A nanobody against a bacterial peptidase M48 domain-containing protein

The starting design was a 117-residue nanobody that sat against a largely helical surface of a bacterial peptidase M48 domain-containing protein, held mainly by CDR1 and CDR3. All structures and changes in binding were computed, not measured.

Target sequence: MFFKKRSPLEIKRQFRLDFFKNSLHDWILKDPCIKYSFDVFFNSFNRELFEFFTQDKKLMMVPSRGKYACAIPHTGRYHLVLIYPDLLGLLKSKHFRQGLSILAHEVGHIFLGHSDRKIDPIDAQYEADYFSYLLGYGEELTFFLKNREDVPECSKRLDKILKITTKEGPR

Starting nanobody: QVQLVESGGGLVQAGDSLRLSCAASGRGFSFYDMGWFRQAPGKERERVASISGRGGRTDYADSVKGRFTISRDNAKRTLYLQMNTLKPEDTAVYYCAALVPLRPKYWGQGTQVTVSS

Structure prediction before any mutation:
Amino acid sequence: MFFKKRSPLEIKRQFRLDFFKNSLHDWILKDPCIKYSFDVFFNSFNRELFEFFTQDKKLMMVPSRGKYACAIPHTGRYHLVLIYPDLLGLLKSKHFRQGLSILAHEVGHIFLGHSDRKIDPIDAQYEADYFSYLLGYGEELTFFLKNREDVPECSKRLDKILKITTKEGPR
Amino acid sequence: QVQLVESGGGLVQAGDSLRLSCAASGRGFSFYDMGWFRQAPGKERERVASISGRGGRTDYADSVKGRFTISRDNAKRTLYLQMNTLKPEDTAVYYCAALVPLRPKYWGQGTQVTVSS
């Protein structure tokens, strides 16, 4: 039995259809600003990301309580991202790309398998930040981290991302 | 995590060409900058060449500029080093590495290149 490889446009369209057909994502469809934010977000995905979330476990976004977001991989047939009220506020606003930088960081933890392997916690943060930068949210992530420089982890992360931006330009 | 395996090393004569390959498995190859490094006996490991995740930026050590070419094929998850006009001083174990974010973090086991005069 042979499977024809889908084009990049076809795999993106199938992912989006499956994502929005999930009734647990109806809360996204109810707010046009949030829907737009997710449209922009999925436009930043490459083929490898779409394949990762279609070939085994699917991506699910769940509103919850906490600070910004939290990734919970390997929950049944899903990789979960919990989205908290402060991130929802960003996704509804003109600052939605800052919210997407945080969301990309969490997706980075899932995709890069940070819960599946031994890695220094700060290095996992650097990898997830770099993932967010490579998806095109480097400027927005930098702004988020600058506003939290008093947190020692965020100061370290800011230093690392600024070195990348200086060397390779903004993304 | 990404796992890296080099191949294509061997014994060659000065002036010859050789192509090294680095096969990647695991996730994230298309997002990592990659590099070739080498270590001659009794010397420290040194950077030979690096290439950005999308392949648009390359950088070379002065000692190999014009002779070596780094490239990548993200669809095949493979990194290459084309080594032309080889010299005895190019003799080393060559390592492929993923740069995360800007420093080598995930290494292959290495492949020996020996250039005789």
């Amino acid at each position: 039995m042979f499977f024809k490889k889908r084009s990049p446009l076809e795999i993106k369209r199938q992912f989006r259809l499956d994502f929005f057909k999930n009734s647990l994502h109806d809360w996204i469809l109810k707010d046009p600003c949030i829907k737009y934010s997710f449209d922009v977000f999925f436009n930043s995905f490459n083929r490898e990301l779409f394949e990762f979330f279609t070939q085994d476990k699917k991506l699910m976004m769940v509103p919850s309580r906490g600070k910004y977001a939290c990734a919970i991989p390997h929950t049944g047939r899903y990789h979960l991202v919990l989205i908290y009220p402060d991130l929802l506020g960003l996704l509804k606003s003109k600052h939605f790309r800052q919210g997407l930088s945080i969301l990309a960081h969490e997706v980075g933890h899932i995709f890069l398998g940070h819960s599946d392997r031994k890695i220094d916690p700060i290095d996992a943060q650097y990898e997830a930040d770099y993932f967010s930068y490579l998806l095109g949210y480097g400027e927005e992530l930098t702004f988020f981290l600058k506003n939290r420089e008093d947190v020692p982890e965020c100061s370290k992360r800011l230093d690392k991302i600024l070195k990348i931006t200086t060397k390779e330009g903004p993304r | 995590q990404v796992q890296l395996v080099e191949s294509g090393g061997g014994l060659v004569q000065a002036g010859d060409s050789l192509r090294l390959s680095c096969a990647a498995s695991g996730r994230g190859f298309s997002f990592y900058d990659m590099g070739w490094f080498r270590q001659a006996p009794g010397k420290e490991r040194e950077r030979v060449a690096s290439i950005s995740g999308r392949g648009g930026r390359t950088d070379y050590a002065d000692s190999v500029k014009g002779r070596f070419t780094i490239s990548r094929d993200n669809a095949k998850r493979t990194l290459y080093l084309q080594m032309n006009t080889l010299k005895p001083e190019d003799t080393a174990v060559y390592y492929c590495a993923a740069l995360v974010p800007l420093r080598p973090k995930y290494w292959g086991q290495g492949t020996q290149v020996t250039v005789s005069s």

With each chain numbered sequentially, binder Phe31 lay among target Asn46, Leu49, Phe111, Phe131, Leu134 and Leu135, a mostly hydrophobic patch, while CDR3 reached the target's acidic Asp123 and Glu127. Each trial placed mutations in the template, the best binder so far.

The first trial was Asp33Glu/Arg54Ser/Leu102Gly/Lys105Asp. Asp33 had hydrogen-bonded to target Tyr130 and Arg54 to the backbone of target Leu134, while Leu102 rested on target Ile164 and Lys105 formed salt bridges with target Asp123 and Glu127. Relative to the template, the predicted interaction was weaker. These contacts disappeared, as did links from binder Arg27 and Tyr106 to target Asp116 and Glu127, respectively. An aspartate facing acidic residues may have contributed.

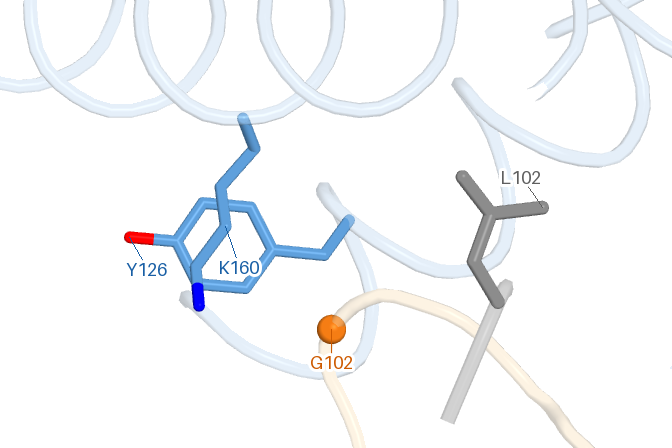
Leu102Gly near target Tyr126 and Lys160, with the old binder laid onto the new pose, the old side chain gray, the new orange and target residues blue. The close-ups each come from a single predicted structure, whose polar contacts are dashed; the text counts only contacts that most of the models share.

Gly28Ser/Tyr32Phe changed a glycine whose backbone hydrogen-bonded to target Glu48 and a tyrosine that grazed target Leu112 and Glu127. The result was predicted to be a far looser binder. It could not be placed reliably, so contacts offered no explanation, although CDR1 may have needed glycine's backbone freedom or the tyrosine hydroxyl.

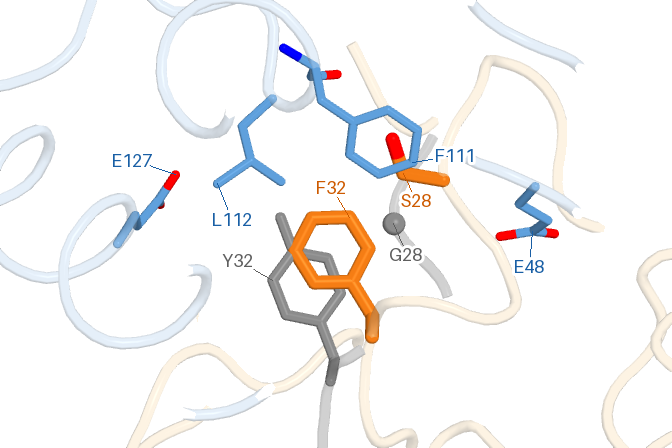
Gly28Ser/Tyr32Phe with target Glu48, Phe111, Leu112 and Glu127.

Phe29Tyr/Phe31Leu/Leu99Arg/Arg103Lys replaced the ring in the hydrophobic patch. Phe29 and Leu99 had only brushed target Glu48 and Tyr130, respectively, and Arg103 had no lasting partner. The set was expected to lower affinity. Its pose was uncertain, but leucine might have filled the patch less fully than phenylalanine.

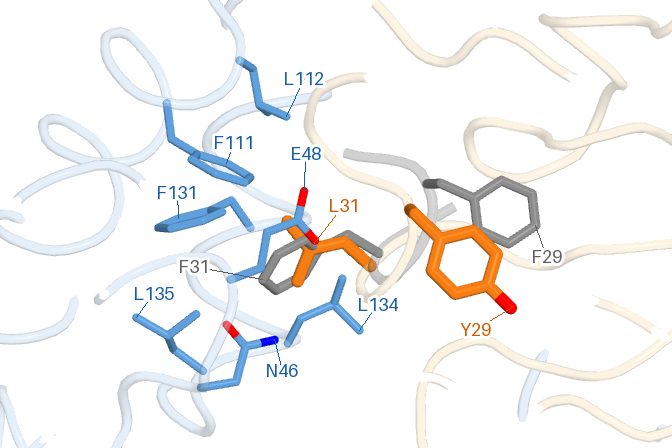
Phe31Leu and Phe29Tyr with target residues including Glu48, Phe111 and Phe131.

In Ser30Asp/Tyr32Asn/Leu102Phe/Arg103Asp, the main contacts involved were Ser30's hydrogen bonds to target Asn46 and Glu48 and Leu102's packing against target Ile164. Placed in the template, these mutations shifted computed binding very unfavorably. No dependable pose emerged, and repulsion between Asp30 and target Glu48 was only one possible cause.

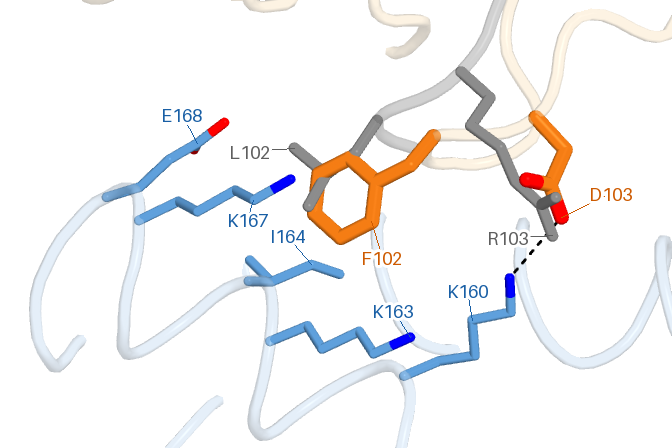
Leu102Phe and Arg103Asp with target residues including Lys163, Ile164 and Lys167.

Ser30His/Arg57Asp altered the same serine and an arginine that lightly touched target Lys167 and Glu168. The modelled interaction became much weaker, with no trustworthy geometry. Histidine may have been too bulky for the serine's site, or Asp57 may have repelled target Glu168.

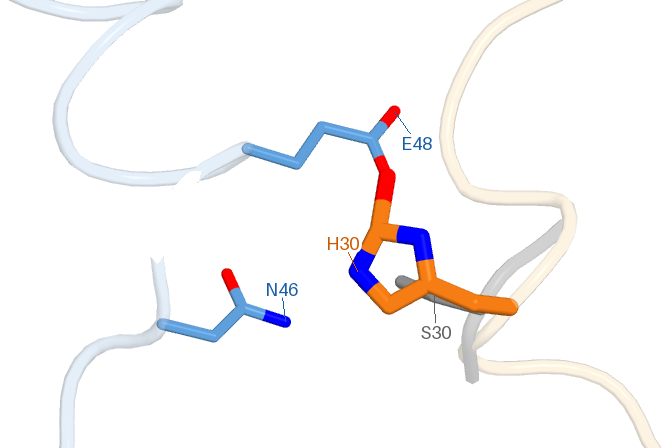
Ser30His with target Asn46 and Glu48.

Arg54Ala/Pro101Ala/Leu102Gly/Lys105Asp revisited the contacts with target Leu134, Ile164, Asp123 and Glu127, and replaced a proline lying against target Tyr130, Lys160 and Ile164. This variant was predicted to bind more loosely than the template. Its contacts were unresolved, though smaller side chains and a more flexible CDR3 plausibly cost packing.

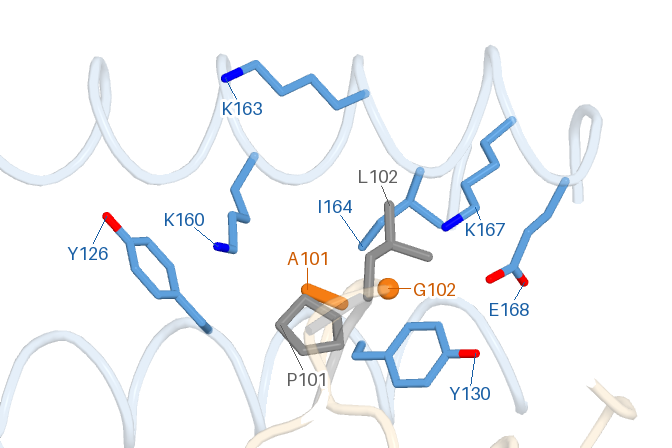
Pro101Ala and Leu102Gly with target residues including Tyr130, Lys160 and Ile164.

Tyr32Pro/Arg54Glu/Arg103Leu/Lys105Asn put proline in CDR1 and replaced basic residues, including those bonded to target Leu134, Asp123 and Glu127. It was expected to lower affinity greatly. Without a reliable pose, a distorted loop and lost salt bridges remained conjectures.

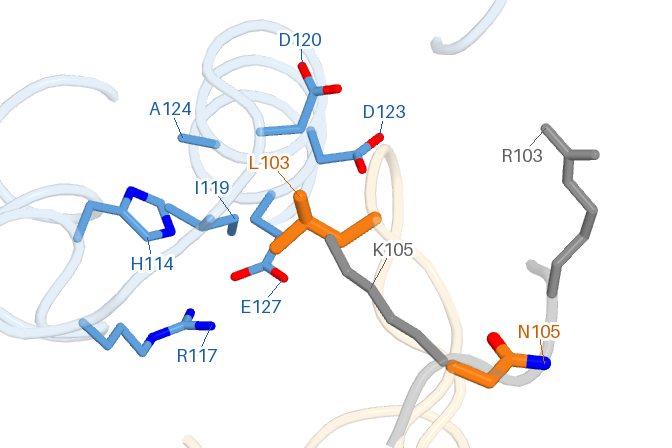
Lys105Asn and Arg103Leu, laid onto the earlier design's pose, near target Arg117, Asp123 and Glu127.

Next came Arg27Gly/Ser30Gly/Phe31Met/Val100Asp. Arg27 had lain against target Phe52 and Phe111, hydrogen-bonded to the latter's backbone and paired with target Asp116, while Val100 touched target Glu127. The mutations moved predicted binding sharply for the worse and left the pose in doubt. Much of the CDR1 contact surface was probably lost, and Asp100 may have been repelled by the glutamate.

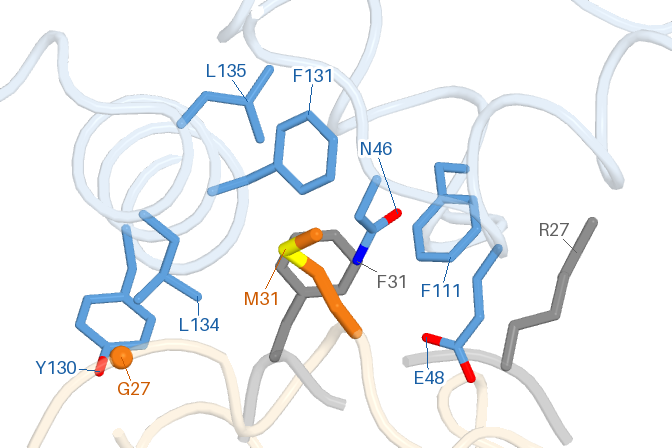
Phe31Met and Arg27Gly with target residues including Phe111, Phe131 and Leu134.

Arg27Leu changed only that arginine, the partner of target Phe52, Phe111 and Asp116. The computed interaction was weaker than the template's. Although the pose was uncertain, this suggested that hydrophobic bulk could not replace arginine's reach and polar tip.

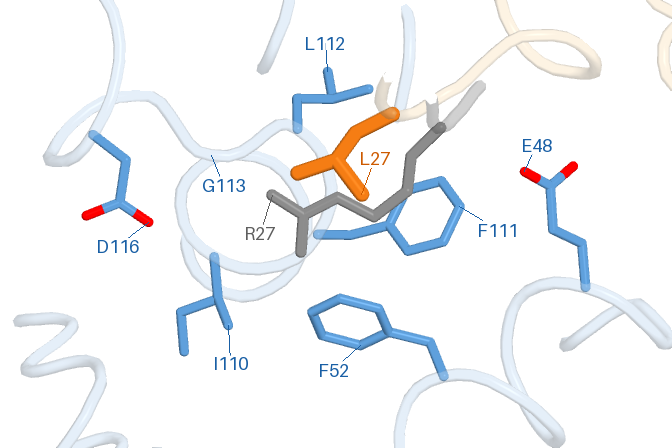
Arg27Leu with target residues including Phe52, Phe111 and Asp116.

Val100Leu lengthened the side chain resting on target Glu127. The result was a looser binder in the prediction. Leu100 only skimmed that glutamate, and binder Tyr106 lost its hydrogen bond to it, suggesting that the larger residue disturbed the seating of CDR3.

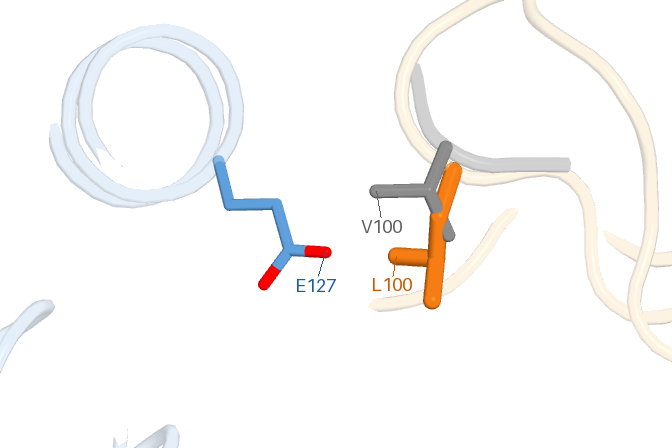
Val100Leu with target Glu127.

Arg54Tyr/Tyr106Met replaced the arginine bonded to the backbone of target Leu134 and a tyrosine hydrogen-bonded to target Arg117 and Glu127. The pair was expected to reduce affinity. Tyr54 packed against target Leu134 and binder Arg103 gained a salt bridge to target Asp123, but Met106 found no stable partner and binder Leu102 left target Ile164. The losses apparently outweighed the gains.

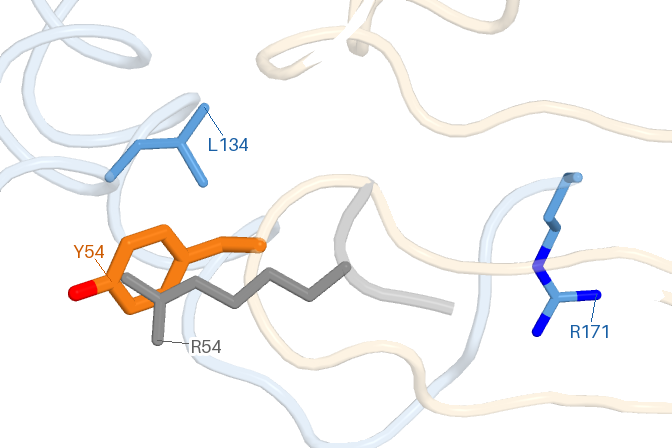
Arg54Tyr with target Leu134 and Arg171.

Gly28Ala/Phe31Ala/Tyr32Phe/Arg54Tyr altered residues that met target Glu48 and the hydrophobic patch. In the template, it shifted modelled binding very unfavorably. No credible pose was found, but alanine would presumably have left most of Phe31's space empty.

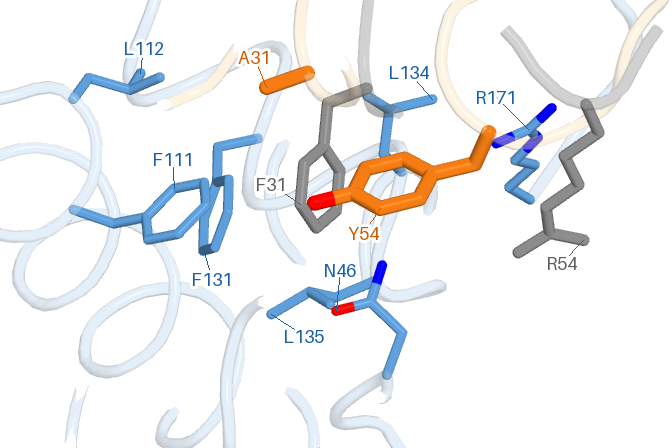
Phe31Ala and Arg54Tyr with target residues including Phe111, Phe131, Leu134 and Arg171.

Gly53Val/Val100Leu added a side chain at a CDR2 position with no persistent contact and again lengthened the valine on target Glu127. Relative to the template, still the starting design, the predicted interaction was stronger, and both mutations were carried forward. Val53 packed against target Leu134 and Leu100 against target Glu127. Since Val100Leu alone had been unfavorable, the gain probably came from Val53 extending the hydrophobic contact, perhaps also helping Leu100 to settle.

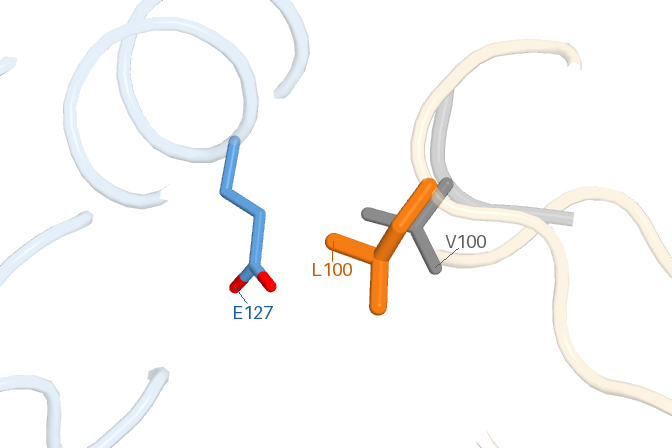
Val100Leu beside target Glu127.

Ser52Thr/Gly55Asn/Leu102Glu/Lys105Ser followed. In the new template, Ser52 and Gly55 had no regular partners, Leu102 lay against target Lys163, Ile164 and Lys167, and Lys105 paired with target Asp123. The variant was predicted to bind more tightly and became the template. Glu102 formed a salt bridge with target Lys167, Ser105 hydrogen-bonded to target Glu127, and Thr52 and Asn55 grazed target Glu168. Binder Arg54 moved its hydrogen bond from target Leu134 to Tyr133, while binder Arg27 lost its salt bridge. An acid may have suited the lysine-rich surface, but no mutation's share was isolated.

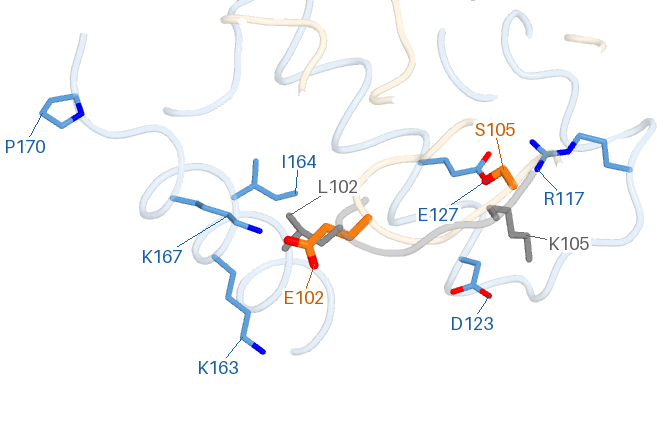
Leu102Glu and Lys105Ser with target residues including Asp123, Glu127 and Lys167.

Arg54Lys changed a residue that now touched target Tyr133 and Leu134 and paired with target Glu168, but lay near the like charge of target Arg171. It was expected to raise affinity and was kept. Lys54 packed against target Tyr133, Leu134 and Arg171 and hydrogen-bonded to that arginine's backbone, while binder Thr52 and Asn55 gained hydrogen bonds to target Glu168. The slimmer side chain may have let CDR2 fit more closely, although binder Arg57 lost a hydrogen bond to the backbone of target Lys167.

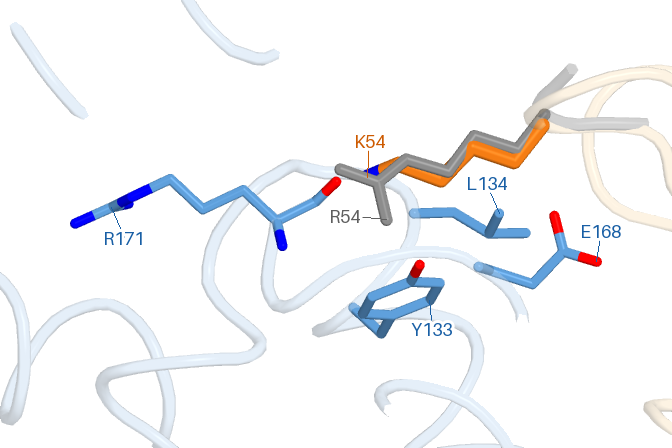
Arg54Lys with target Tyr133, Leu134, Glu168 and Arg171.

The best design thus carried Ser52Thr/Gly53Val/Arg54Lys/Gly55Asn/Val100Leu/Leu102Glu/Lys105Ser. It was predicted to bind far better than the start, with a confidently modelled interface.

Final nanobody: QVQLVESGGGLVQAGDSLRLSCAASGRGFSFYDMGWFRQAPGKERERVASITVKNGRTDYADSVKGRFTISRDNAKRTLYLQMNTLKPEDTAVYYCAALLPERPSYWGQGTQVTVSS

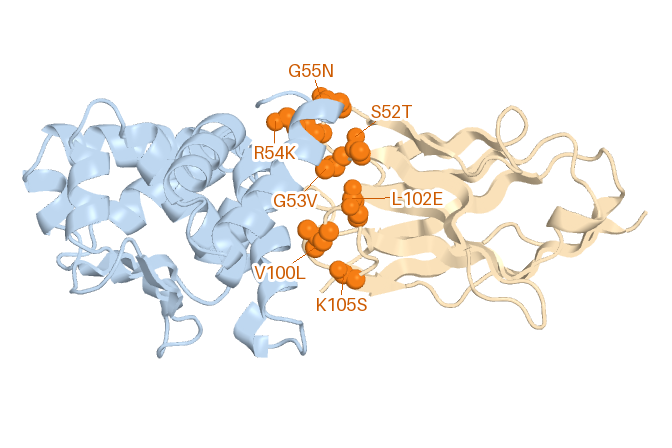
The final complex, with the target pale blue, the binder pale orange and side chains that differ from the start as orange spheres.

The predictions favored keeping CDR1 intact: Arg27 against target Phe52 and Phe111, the small Gly28 and Ser30 at target Glu48, and aromatic Phe31 in the hydrophobic patch. In CDR2 they favored a small hydrophobic residue at 53 against target Leu134, lysine over arginine at 54, and hydrogen-bonding side chains at 52 and 55 for target Glu168. The favored CDR3 kept Pro101 on target Tyr130 and Ile164, paired Arg103 with target Asp123 and Glu127, and offered that glutamate a hydroxyl from Ser105. The case for Glu102 was less clear, since its salt bridge was not among the final contacts.

The predictions disfavored leucine at binder position 27, Leu100 without Val53, and combinations that put acids at 30, 100 or 105, opposite the target's own acids. Every variant with an altered CDR1 was predicted to bind worse, although only Arg27 was changed on its own.